# A minibinder for a GAF domain-containing protein

The binder covers a surface of its target, a GAF domain-containing protein, made up of strands, neighbouring loops and a helical stretch. Hydrophobic side chains lie there among charged groups and exposed backbone.

Target sequence: MRETKRRSDPLLCAVAAAQGRADQPDALYSALDDALKSAIGHKLFTILTYDDDTNEAARVYSNLPGPYPAGGRKRLAAGPWTEAVLDRGEAYIGRTGDDLREVFSDHELIASLGCASVLNMPVRWRGRTLGSLNLLHEAAWYGEDDVSACLPFAQLALPALLIQS

Starting binder sequence: SEEQLRIKEAQYRYAKKLVEQIEDELTEEEKEKFKAYLDRMLEIIETGEDAEEEFMQIYKNIKDELQEKNLDVGAFQI

The 78-residue minibinder meets this surface with helix 1, helix 3 and its C-terminal loop. All structures and binding effects described here are computed, not measured. Each variant is compared with the template, meaning the best design up to that point.

## 1. I7E

The I7E mutant is expected to bind the target less avidly than the template. Ile7, on binder helix 1, rests against target Ser112 and Leu113. With glutamate there, the binder cannot be placed reliably. A charge probably suits the leucine surface poorly, and the template keeps Ile7.

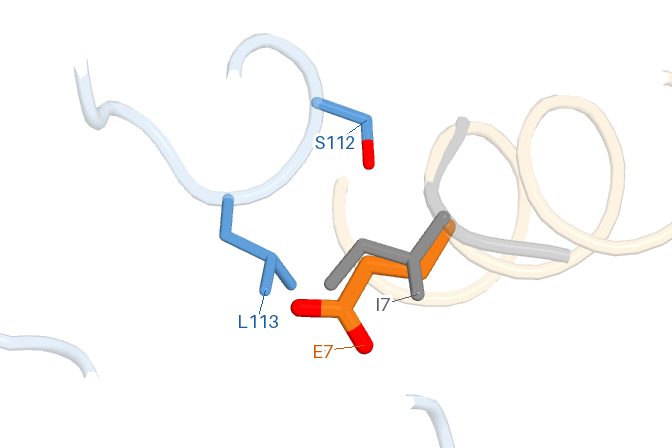
I7E laid onto the template's pose, with the old side chain in gray, the new one in orange and target Ser112 and Leu113 in blue. Only one of the repeated predictions is pictured each time, with dashes for its possible hydrogen bonds; the text goes by what most predictions agree on, which may be fewer bonds.

## 2. I7K

The I7K mutation is predicted to compromise affinity. Lysine brings the opposite charge to the position facing target Ser112 and Leu113, and again no dependable binding geometry emerges. Since both charges fare badly, the likely cost is losing the branched hydrocarbon of isoleucine, which stays.

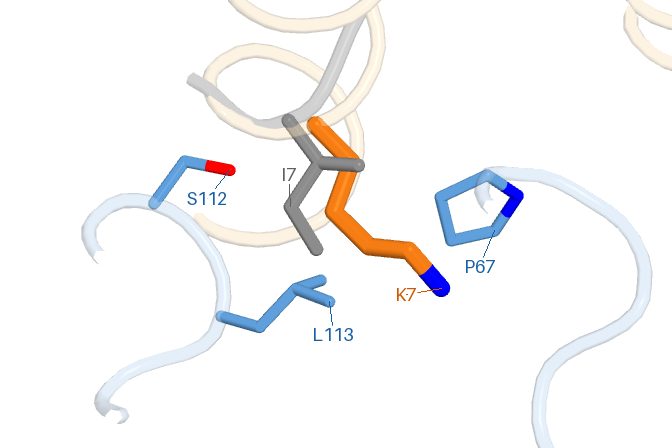
I7K laid onto the template's pose, beside target Pro67, Ser112 and Leu113.

## 3. Q11P

With Q11P, the modelled interaction is undermined. Gln11 on binder helix 1 hydrogen-bonds to the backbone of target Gly66 and lies against Pro67, whereas the variant's placement is uncertain. Proline cannot make that side-chain bond and tends to distort helices, so either effect may contribute. Gln11 is retained.

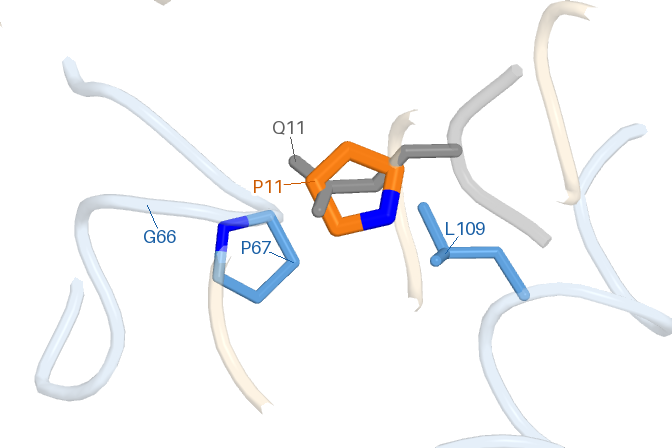
Q11P with target Gly66, Pro67 and Leu109.

## 4. F76N

The F76N variant shows improved predicted binding. In the binder's terminal loop, Phe76 contacts target Leu48, Leu76, Trp81 and Phe104 and shares a backbone hydrogen bond with Ser105. Asn76 instead rests on target Lys74, while binder Gln77 moves from that lysine to target Trp81 and Phe104.

On helix 3, binder Tyr59 loses its hydrogen bond to target Pro67, and binder Lys63 no longer sits near the like charge of target Arg59. Giving up aromatic packing is usually costly, so the gain may reflect an easier fit for the loop as a whole. F76N joins the template.

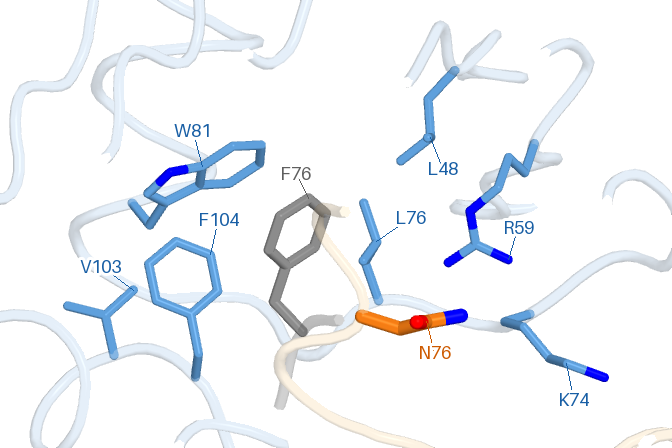
F76N with target residues including Leu48, Lys74, Leu76, Trp81 and Phe104.

## 5. M56N

Engineered into the template, M56N greatly tightens predicted binding. Both methionine and asparagine at this helix 3 position touch target Gly66, and elsewhere binder Ile78 gains contact with target Asn134. A shorter, polar side chain may suit the exposed backbone of a glycine, but the contacts do not explain so large a gain. M56N is carried forward.

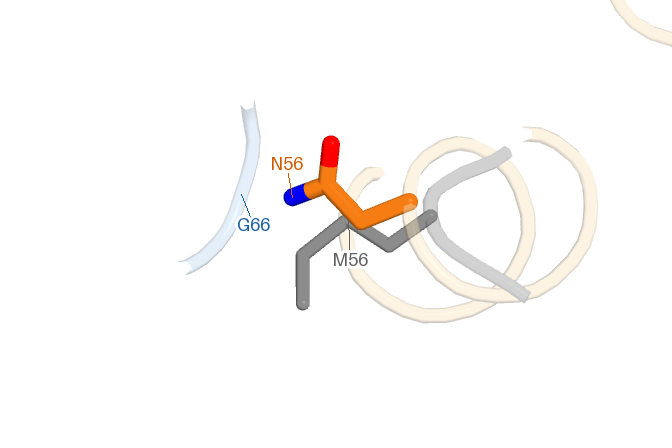
M56N beside target Gly66.

## 6. Q11L

According to the model, Q11L likely diminishes binding sharply. Leucine keeps the contact with target Pro67 and reaches Leu109, but forfeits glutamine's hydrogen bond to Gly66. Binder Tyr14 also loses a hydrogen bond to target Ser105, and binder Val73 and Gly74 release target Arg75. A new bond from binder Gln77 to the backbone of target Val103 apparently cannot compensate, and Gln11 stays.

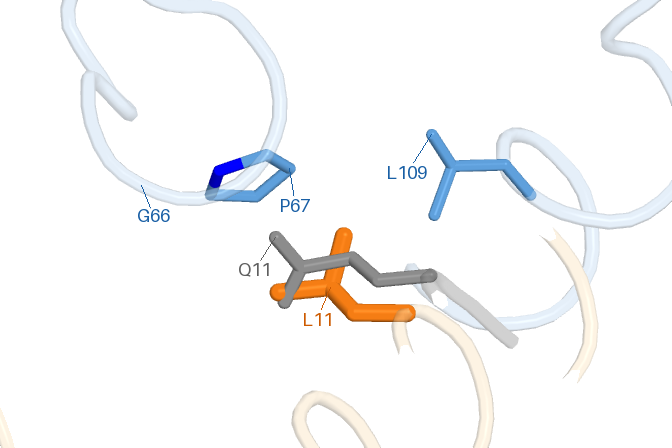
Q11L with target Gly66, Pro67 and Leu109.

## 7. Q77E

The Q77E mutant is predicted to bind more avidly than the template. Binder Gln77 lies against target Trp81, whereas Glu77 forms a salt bridge with target Arg59, contacts Lys74 and Asp106, and bonds to Lys74 through its backbone. Nearby, binder Leu71 takes over from Val73 and Gly74 in holding target Arg75.

An acid plausibly complements this basic patch, even though binder Lys63 again approaches target Arg59. The template now carries M56N+F76N+Q77E.

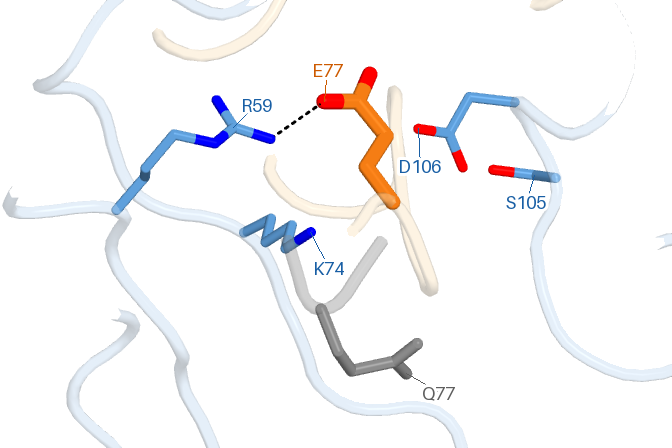
Q77E, with the old binder laid onto the new pose, among target Arg59, Lys74, Ser105 and Asp106.

## 8. Y59F

The Y59F mutation essentially spares computed affinity. Either ring on binder helix 3 sits against target Pro67. The tyrosine makes no hydrogen bond to the target in this template, which may explain why its hydroxyl is dispensable. The template keeps Tyr59.

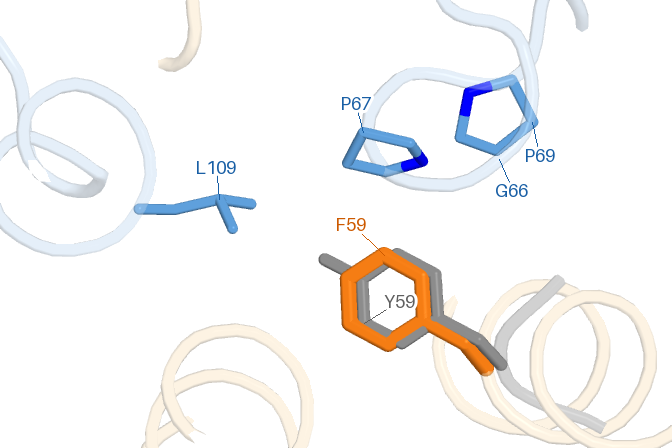
Y59F with target Gly66, Pro67, Pro69 and Leu109.

## 9. L71Y

With L71Y, the predicted interaction is about as strong as before. Leu71 in the binder loop contacts target Arg73 and Arg75 and pairs with the Arg75 backbone, while tyrosine finds no lasting partner. The salt bridge from binder Asp72 to target Arg75 also goes. New contacts, including binder Ile7 with target Ser112, may offset these losses. Leu71 stays.

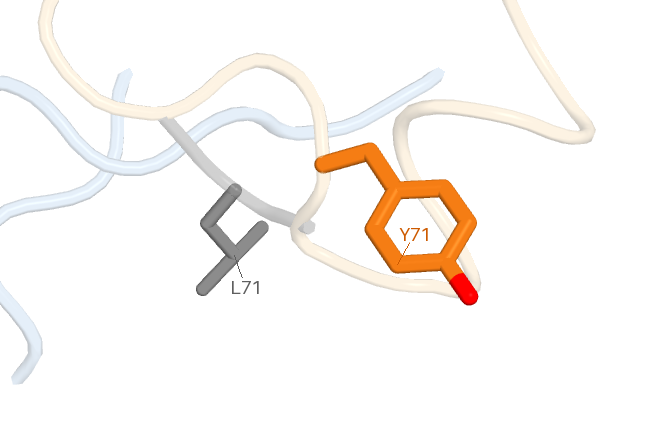
L71Y, with the old binder laid onto the new pose and no target residue near enough to draw.

## 10. D72E

The D72E variant shows practically unchanged binding in the model. Both acids form a salt bridge from the binder loop to target Arg75, and the longer glutamate also leans on that residue. The charge pairing seems to tolerate either length, and Asp72 is retained.

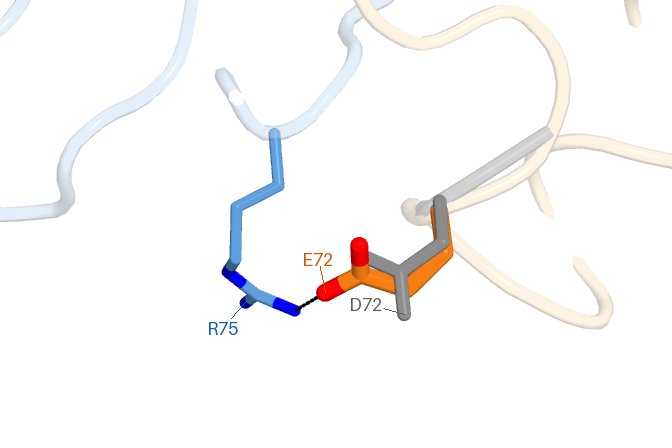
D72E beside target Arg75.

## 11. A75H

Introduced into the template, A75H roughly preserves predicted binding. The backbone of binder Ala75 bonds to target Ser105. With histidine it bonds to target Lys74 instead, while the residue still touches Ser105. Binder Asp72 also switches its salt bridge from target Arg75 to Lys74. The loop appears to trade comparable interactions, and the mutation is not adopted.

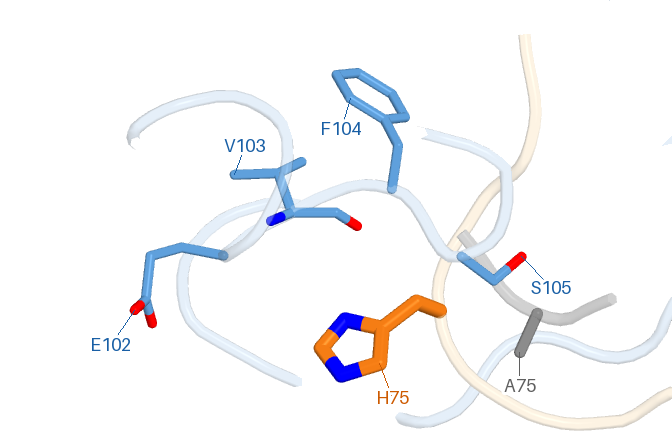
A75H, with the old binder laid onto the new pose, near target Glu102, Val103, Phe104 and Ser105.

## 12. I7E

The model indicates that I7E likely diminishes binding in the current template. Binder Ile7 now contacts target Pro67 and Leu113, and glutamate keeps only Leu113. This agrees with variants 1 and 2 and suggests a preference for a nonpolar side chain that persists through changes elsewhere. Ile7 stays.

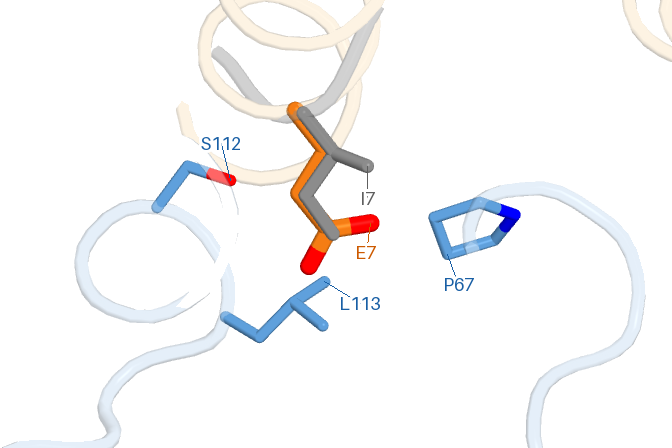
I7E with target Pro67, Ser112 and Leu113.

## 13. Q11D

The Q11D mutant is expected to bind far less avidly than the template. Binder Gln11 rests on target Pro67, and aspartate leaves the complex without a trustworthy arrangement. Together with the proline and leucine variants, this suggests that the site favors glutamine's combination of length, polarity and neutrality. The template is unchanged.

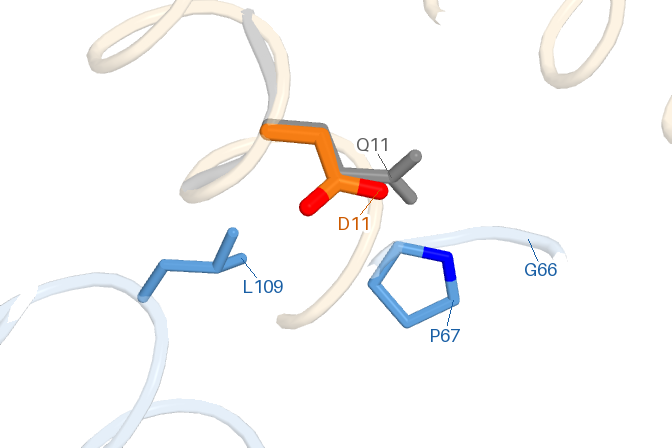
Q11D laid onto the template's pose, beside target Gly66, Pro67 and Leu109.

## 14. Y14N

The Y14N mutation leaves predicted affinity much as it is. Tyr14 on binder helix 1 lies against target Asp106, whereas asparagine only grazes Ser105. Binder Leu71 releases target Arg75, but binder Lys60 and Gln67 gain hydrogen bonds to the target backbone at Ala70 and Arg73. The ring seems inessential, though Tyr14 remains in the template.

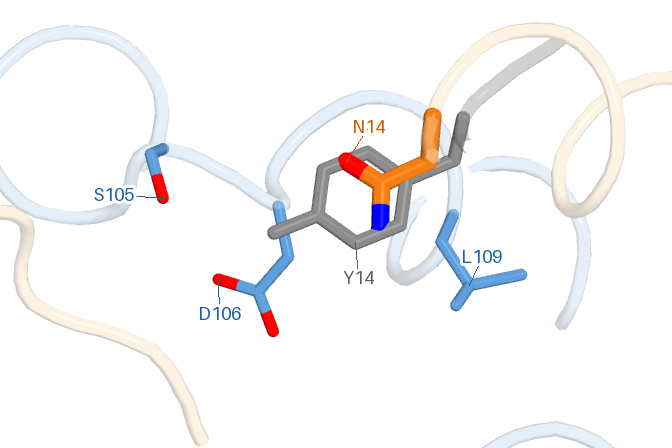
Y14N with target Ser105, Asp106 and Leu109.

## 15. A10I

Owing to A10I, the computed interaction is weakened. Ala10 on binder helix 1 sits against target Leu109, and isoleucine also reaches Glu108 and Ser112. Binder Arg13 gains a salt bridge to target Glu108, but binder Ile7 leaves target Pro67 and binder Lys17 loses its bond to target Ser105. The extra bulk may unseat the helix, and Ala10 stays.

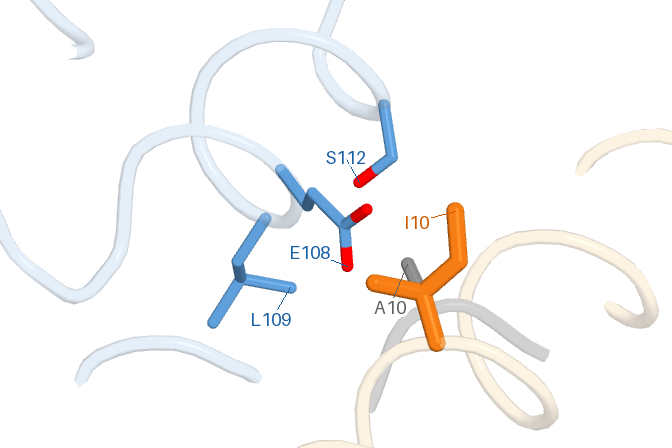
A10I with target Glu108, Leu109 and Ser112.

## 16. Y14R

The Y14R variant shows greatly reduced predicted binding. The binder shifts on the target: in place of tyrosine's contact with target Asp106, arginine forms a salt bridge with Asp87, hydrogen-bonds to Asn55 and touches Ala78 and Thr82. Binder Ile7 and Ala10 leave target Pro67, Leu113 and Leu109. The new polar contacts apparently cannot replace that hydrophobic seat, and Tyr14 is kept.

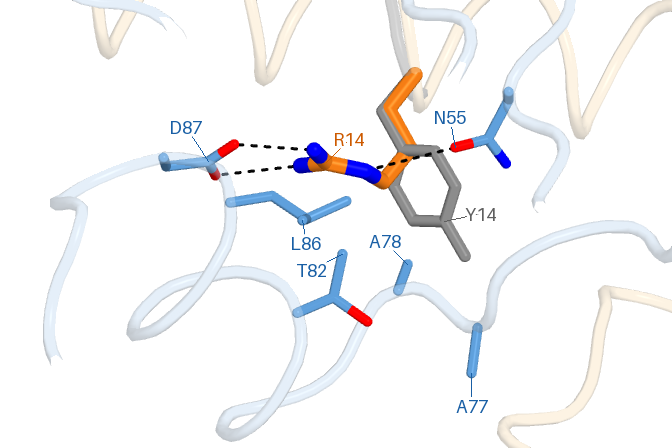
Y14R, with the old binder laid onto the new pose, near target Asn55, Ala78, Thr82 and Asp87.

## 17. A10N

Placed in the template, A10N loosens modelled binding. Asparagine keeps alanine's contact with target Leu109 and adds Ser112, while binder Leu71 loses its hold on target Arg75. Since polar asparagine and nonpolar isoleucine both fall short, size is a likelier cause than polarity. The template keeps Ala10.

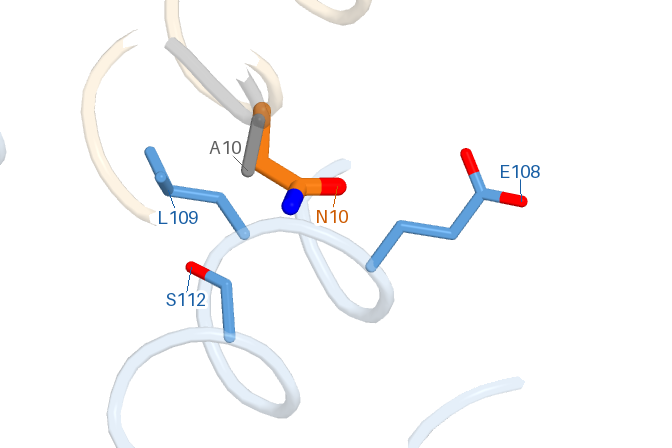
A10N with target Glu108, Leu109 and Ser112.

## 18. A10R

By the model's account, A10R likely diminishes binding severely. Alanine fits against target Leu109, but with arginine no reliable complex is predicted. Although target Glu108 offers an opposite charge nearby, there is probably too little room for so long a side chain. The mutation is dropped.

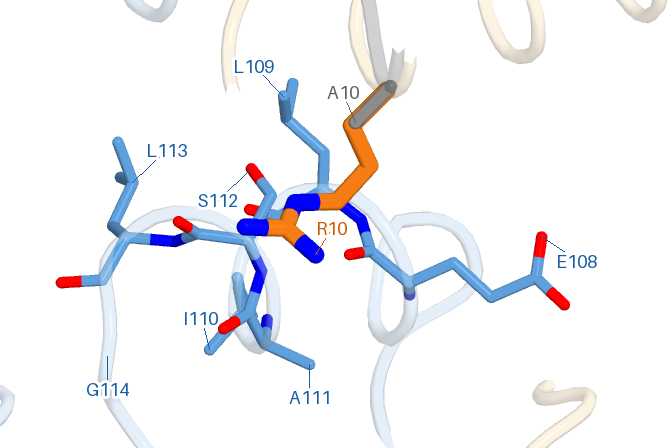
A10R laid onto the template's pose, beside target Glu108 through Gly114.

## The resulting design

The best design overall is M56N+F76N+Q77E, from variant 7. It is predicted to bind far better than the starting binder, and its interface is modelled with confidence.

Final binder sequence: SEEQLRIKEAQYRYAKKLVEQIEDELTEEEKEKFKAYLDRMLEIIETGEDAEEEFNQIYKNIKDELQEKNLDVGANEI

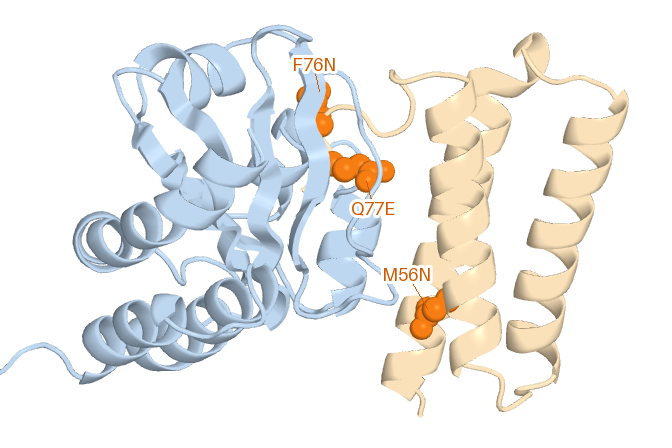
The whole final complex, with the target in pale blue, the binder in pale orange and the M56N+F76N+Q77E side chains as orange spheres.

## What this target wants from a binder

On binder helix 1, the predictions favor nonpolar Ile7 against target Pro67 and Leu113, small Ala10 against target Leu109, and the neutral amide of Gln11 beside target Pro67. Position 14 accepts tyrosine or asparagine. On helix 3, they favor asparagine over methionine at position 56, next to target Gly66, and accept either tyrosine or phenylalanine at 59.

In the binder loop, they favor asparagine over phenylalanine at 76 and glutamate at 77, paired with target Arg59. Binder Ile78 nestles among target Tyr68, Phe104, Ile110, Asn134 and Leu136 and looks like a hydrophobic anchor, though no variant tests it. Positions 71, 72 and 75 tolerate the substitutions tried, without gain.

The predictions argue against a charge at binder position 7, larger side chains at 10, proline, leucine or aspartate at 11, and arginine at 14, even where such changes add contacts.